A nanobody against an OB-fold protein from a Dehalococcoidia bacterium

A tyrosine on a β-strand, with a leucine and several charged residues nearby, marked the site on the target, an OB-fold nucleic acid binding domain-containing protein from a Dehalococcoidia bacterium. The binder was a nanobody of 115 residues. All structures and outcomes were computed rather than measured, and may be mistaken.

Target sequence: MNSKLAQFFLVFFLGLSTGADAHHSFSANYQLDQLVEMEGRVSSFVWRNPHCFLYMEVMTDDGEQVTWMLELLNTILATNVGWTANTFSVGDVLEFSGNPARTGAKRLRTTRIYRLADGFSYDITNRGLGGPNQTIGTQGL

Starting nanobody: QVQLVESGGALVQPGGSLRLSCAASGFTLSGSFLRWYRQAPGKEREWVAGMSRVWGTKSYEDSVKGRFTISRDDARNTVYLQMNSLKPEDTAVYYCNVFSGDDYWGQGTQVTVSS

Folding the sequences together gives this model.
Amino acid sequence: MNSKLAQFFLVFFLGLSTGADAHHSFSANYQLDQLVEMEGRVSSFVWRNPHCFLYMEVMTDDGEQVTWMLELLNTILATNVGWTANTFSVGDVLEFSGNPARTGAKRLRTTRIYRLADGFSYDITNRGLGGPNQTIGTQGL
Amino acid sequence: QVQLVESGGALVQPGGSLRLSCAASGFTLSGSFLRWYRQAPGKEREWVAGMSRVWGTKSYEDSVKGRFTISRDDARNTVYLQMNSLKPEDTAVYYCNVFSGDDYWGQGTQVTVSS
Repeated sequence: MNSKLAQFFLVFFLGLSTGADAHHSFSANYQLDQLVEMEGRVSSFVWRNPHCFLYMEVMTDDGEQVTWMLELLNTILATNVGWTANTFSVGDVLEFSGNPARTGAKRLRTTRIYRLADGFSYDITNRGLGGPNQTIGTQGL
Repeated sequence: QVQLVESGGALVQPGGSLRLSCAASGFTLSGSFLRWYRQAPGKEREWVAGMSRVWGTKSYEDSVKGRFTISRDDARNTVYLQMNSLKPEDTAVYYCNVFSGDDYWGQGTQVTVSS
């Protein structure tokens, strides 16, 4: 349940300017120096390779409902941290953050997800649940 | 600089009450997603309570539901956890957590429930 297995991508995704191929691929598609935070409801969760996706319904300040596409882990990494195709359900209220697409499309390289109903929390870039006394239970492994 | 400081932890007898406070400086708590966690010795940190940023909806871990209440005072830039009917199982260091651009954590406050 509280799996301590958030792995390897921790080091790689937190770096900038290093020459790793995955970092350069994200830099090409996403504004890695920008972070947006939103709250919304899950409209679907897509379990597939090369990436899982969450589709989130977000209410704008003007009262419009817009859909954001959250790029997540691939299925191998997601499985390693205990996720399944049922980890997120339609209607789940999530707080999330990510780096926005360079194109201006409503798409994020997701960095963090928190679910209100049960306190689920995960840093997809392997930041974990930070804190001065955090037991490195390492969902961020 | 952003800082969160918890206070209000104490030694209390079973059945007693405490109110924990988490004062924020360097940013405004309104519009932030607010959470309380706790960690007992030798155990993993567990979520206790949360409050959503947009709708102000509150949620609680099952073992504290009906006994604990999360709240926010925007004028004091402080989040609270009211803990009633305390049990020995509630003994832990309690942390507040705010996400606003990044995760911010306090240093924690010790709650001990013992006869």

Residues were numbered sequentially along each chain, not by an antibody scheme. In the starting model, F33 of CDR1 rested against target E95, Y114 and L116. CDR2 formed backbone hydrogen bonds to target E39, while CDR3 reached target E37 and R112. Each design was made from the best so far, the incumbent, and compared with it.

The CDR1 mutation F33I scored far below the starting design. Phenylalanine had covered target E95, Y114 and L116, whereas with isoleucine the nanobody could not be placed reliably. The smaller, branched side chain probably could not replace a broad aromatic face.

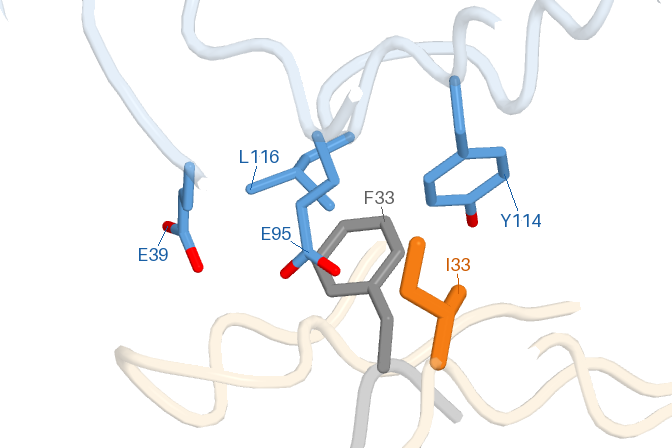
F33I beside target E95, Y114 and L116, with the old side chain gray, the new one orange and target residues blue. Throughout, dashed lines are the polar contacts of just the one model drawn; the text follows the consensus of the predictions, so the two can differ.

With F99Y in CDR3, predicted affinity fell. The original ring lay against target E37, S97 and R112, and the variant gave no dependable complex. Tyrosine adds only a hydroxyl, which may have been hard to accommodate there.

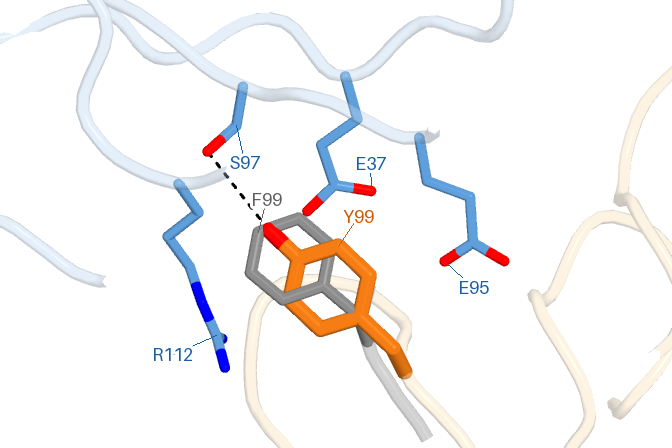
F99Y near target E37, S97 and R112.

S52P in CDR2 was predicted to be damaging. Serine had only grazed target E39 and L116, yet proline left the binding mode uncertain. Its ring restricts the backbone and may have distorted the loop.

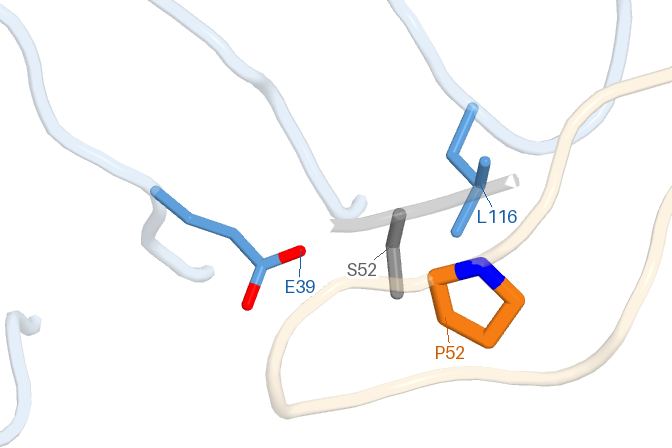
S52P with target E39 and L116.

S100K in CDR3 came out ahead in the prediction and became the incumbent. Serine and lysine both made only marginal contact with target E37, so the contacts did not explain the gain. Longer-range attraction to the glutamate was one possibility.

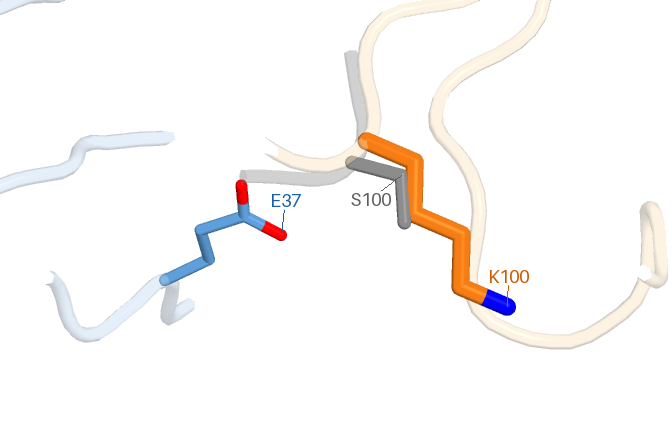
S100K beside target E37.

The CDR3 pair D102N/D103G was far inferior by the score. Binder D102 had no stable partner in the incumbent, but D103 formed a salt bridge with target R112. No reliable complex remained, plausibly because glycine could not supply that bridge, although neither mutation was tested alone.

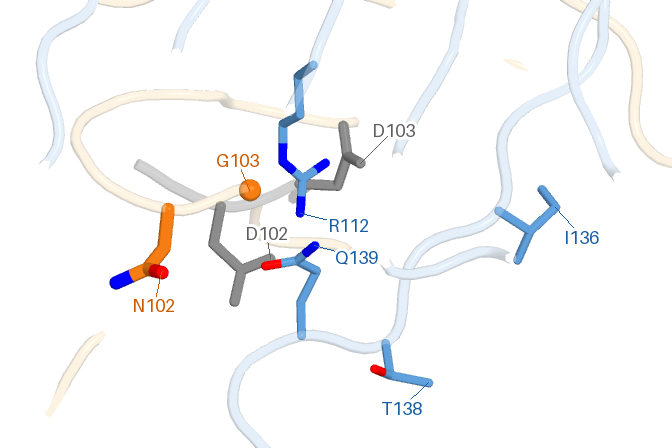
D102N/D103G with target R112, I136, T138 and Q139.

Predicted affinity fell sharply with G50H/S59N in CDR2. Binder G50 had just reached target Y114 and L116, while S59 hydrogen-bonded to the backbone of target L116 and A117. The variant had no well-defined placement. Histidine may have crowded the site, or the longer asparagine may have spoiled those bonds.

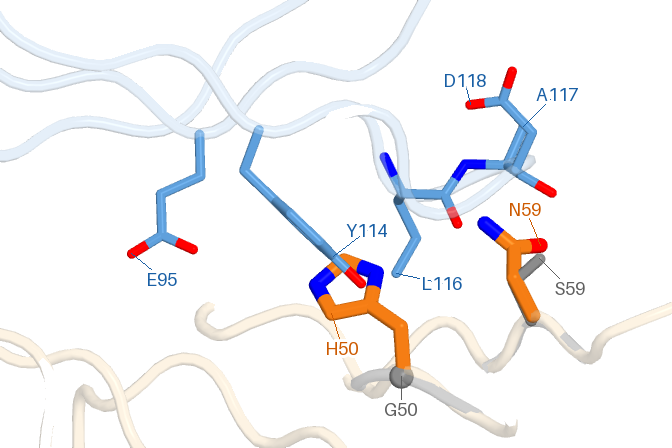
G50H/S59N laid onto the incumbent's pose, near target Y114, L116 and A117.

G50N alone also scored far below the incumbent. The glycine's light contact with target Y114 and L116 gave way to an unresolved binding mode, suggesting that there was little room for a side chain here.

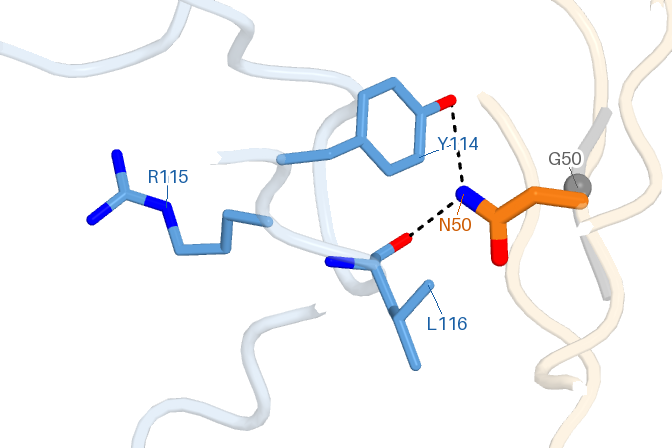
G50N with target Y114, R115 and L116.

The design V54I/F99Y came out behind in the prediction. In a shifted pose, binder I54 kept the backbone hydrogen bond to target E39 but lost valine's packing there. Binder Y99 still lay against target E37 and R112 and now hydrogen-bonded to S97. Elsewhere, binder S52 settled against target L116, but F33 lost target Y114, and S59 lost its bond to target A117. The new contacts apparently did not repay these losses, consistent with the result for F99Y alone.

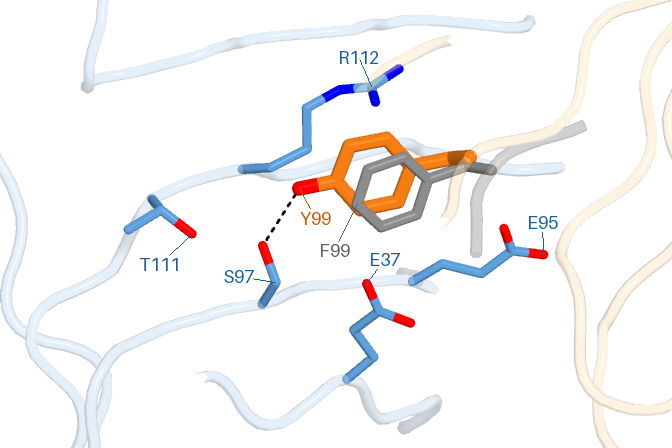
F99Y in the double mutant, with target E37, S97 and R112.

S32R/R53S, spanning CDR1 and CDR2, was far superior by the score and was carried forward. Binder S32 had lacked a lasting contact, whereas R32 formed a salt bridge with target E37. Binder position 53 kept its hydrogen bond to target E39, which used the backbone and so needed no arginine. The pose shifted, and binder F33 gained packing against target V93 and L94 and a backbone hydrogen bond to E95. Both the charge pair and the closer fit probably helped, but the two mutations could not be credited separately.

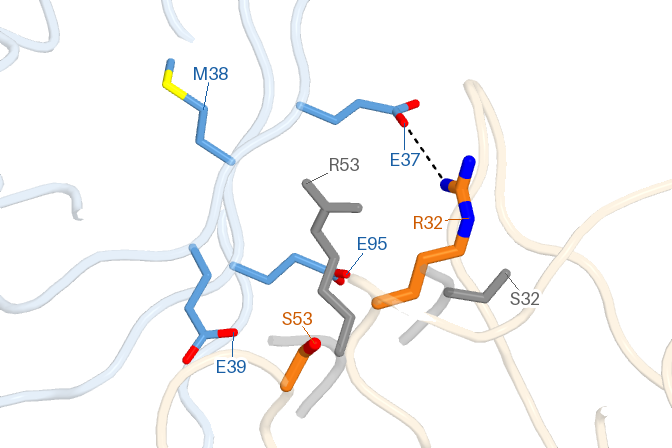
S32R/R53S with target E37, E39 and E95.

S52V/K100R was predicted to be severely damaging. Binder S52 had skimmed target E39, V93 and L116, and K100 had skimmed target E37; the variant could not be positioned with confidence. Because arginine preserved the charge, crowding by the branched valine was a plausible but unproven cause.

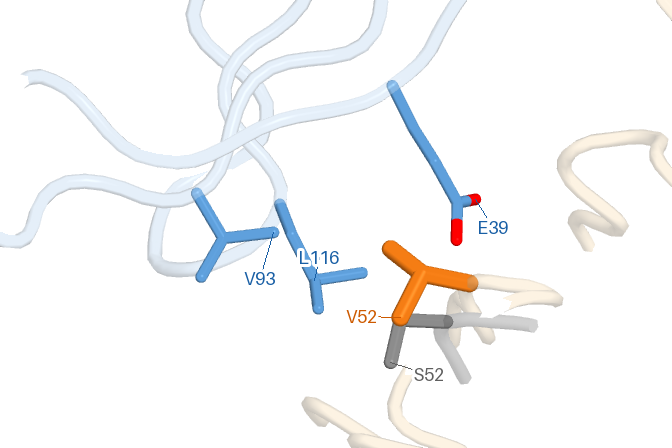
S52V beside target E39, V93 and L116.

With G50W/K100R, predicted affinity fell steeply. Faint contacts of binder G50 with target L116, and of K100 with target E37, gave way to an uncertain complex. The bulk of tryptophan fitted the idea that position 50 lacked space, although K100R could also have contributed.

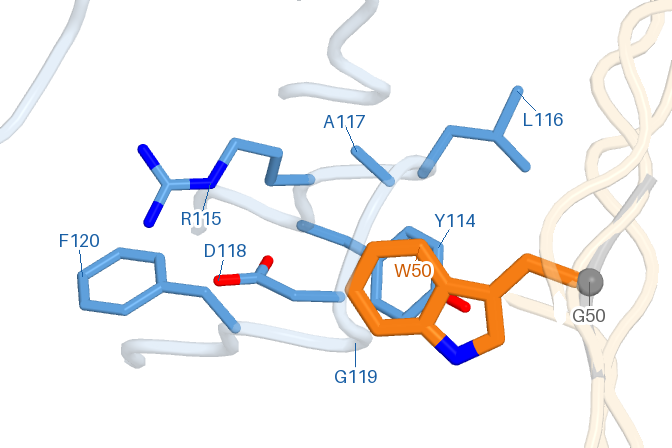
G50W laid onto the incumbent's pose, beside target residues Y114 to F120.

R35I/K100E came out far behind in the prediction. Binder R35 in CDR1 had formed a salt bridge with target E95 and leaned on Y114, and no trustworthy arrangement emerged for the variant. Isoleucine removed that charge pair, while glutamate put a negative charge near target E37. Either could have been costly against these acidic strands.

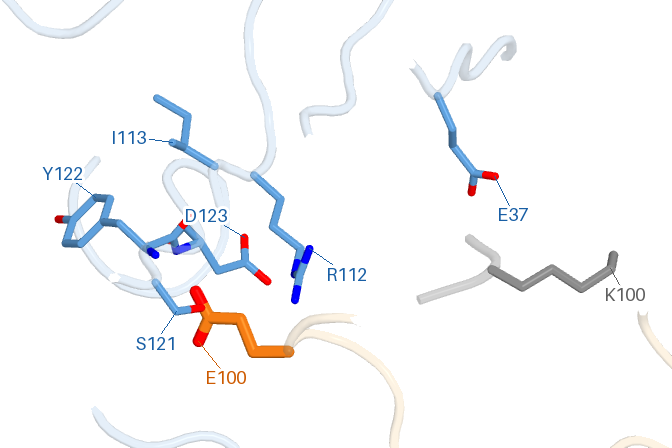
K100E laid onto the incumbent's pose, with target E37, R112 and D123.

Predicted affinity rose with S52G/T57D in CDR2, and this design became the incumbent. As the pose shifted, binder position 57 exchanged threonine's packing against target L116 for an aspartate salt bridge with target R41. Binder G52 remained in slight contact with target E39 and L116 but no longer reached V93. The bridge offered the clearest explanation, though glycine may have let the loop settle.

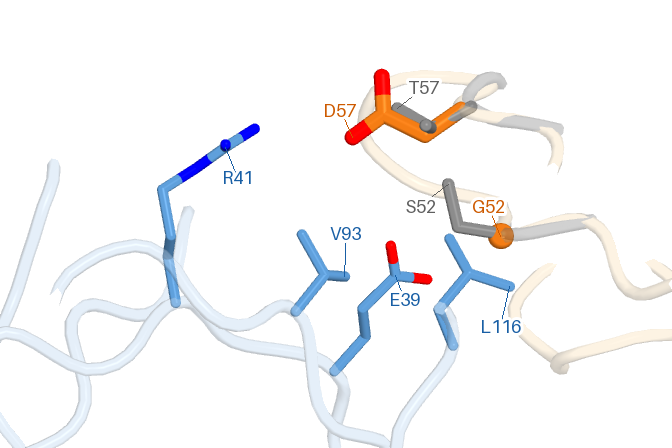
S52G/T57D with target E39, R41 and L116.

G52S/G101M scored below the incumbent. Binder S52 again brushed target V93, while M101 in CDR3 lost the glycine's backbone hydrogen bond to target E37. In the altered pose, framework W47 gained a hydrogen bond to target Y114, and binder F99 met target E95 and F96. However, binder R35 lost its bridge to target E95, and D103 its hydrogen bond to target Y114. The polar losses seemed to outweigh the gains, whichever mutation caused them.

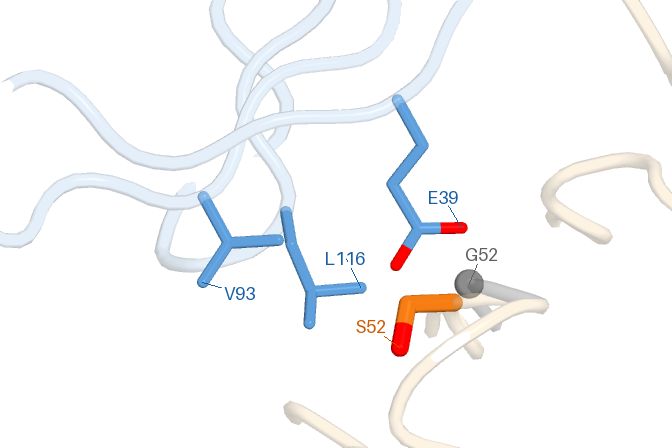
G52S near target E39, V93 and L116.

The CDR2 pair V54S/K58T was inferior by the score. Binder S54 retained the backbone bond and packing with target E39 but lost valine's contact with target M59. Neither residue at binder position 58 engaged the target consistently, so the lost hydrophobic contact was the likelier cause.

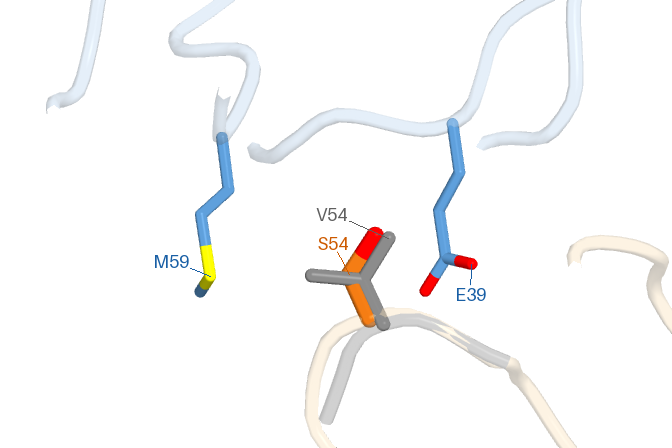
V54S with target E39 and M59.

The best design overall carried S32R/S52G/R53S/T57D/S100K. It scored far above the starting nanobody, and its interface was predicted with confidence.

Final nanobody: QVQLVESGGALVQPGGSLRLSCAASGFTLSGRFLRWYRQAPGKEREWVAGMGSVWGDKSYEDSVKGRFTISRDDARNTVYLQMNSLKPEDTAVYYCNVFKGDDYWGQGTQVTVSS

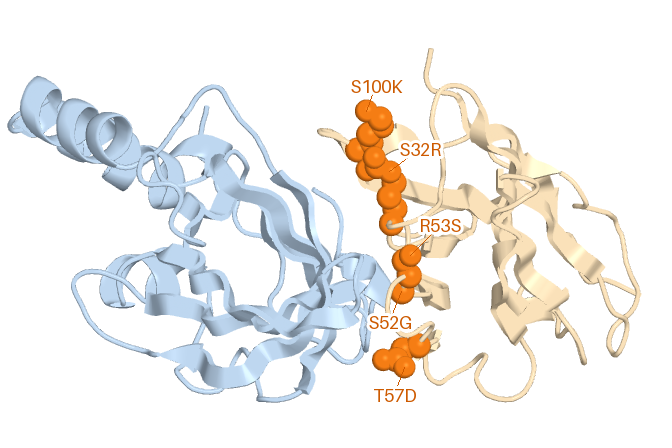
The final complex, with the target pale blue, the binder pale orange and side chains that differ from the start as orange spheres.

The predictions favored an aromatic center bordered by matched charges. Binder F33 covered target V93, L94, E95, Y114 and L116, and F99 lay against target E37, S97, R112 and Y114. Around them, binder R32 and R35 paired with target E37 and E95, respectively, and binder D57 and D103 with target R41 and R112. Lysine was preferred to serine at binder position 100.

The favored design also kept backbone hydrogen bonds from binder positions 53 and 54 to target E39, and from G101 to target E37. It retained a hydrophobic valine at 54 against target M59, and a small hydroxyl side chain at 59 against the backbone of target L116. Binder W47 and W55 added packing but were never varied.

The predictions argued against isoleucine at binder position 33, tyrosine at 99, proline at 52 and replacing glycine at 50. On the weaker evidence of paired mutations, they also favored keeping position 52 small and preserving the charges of R35 and D103.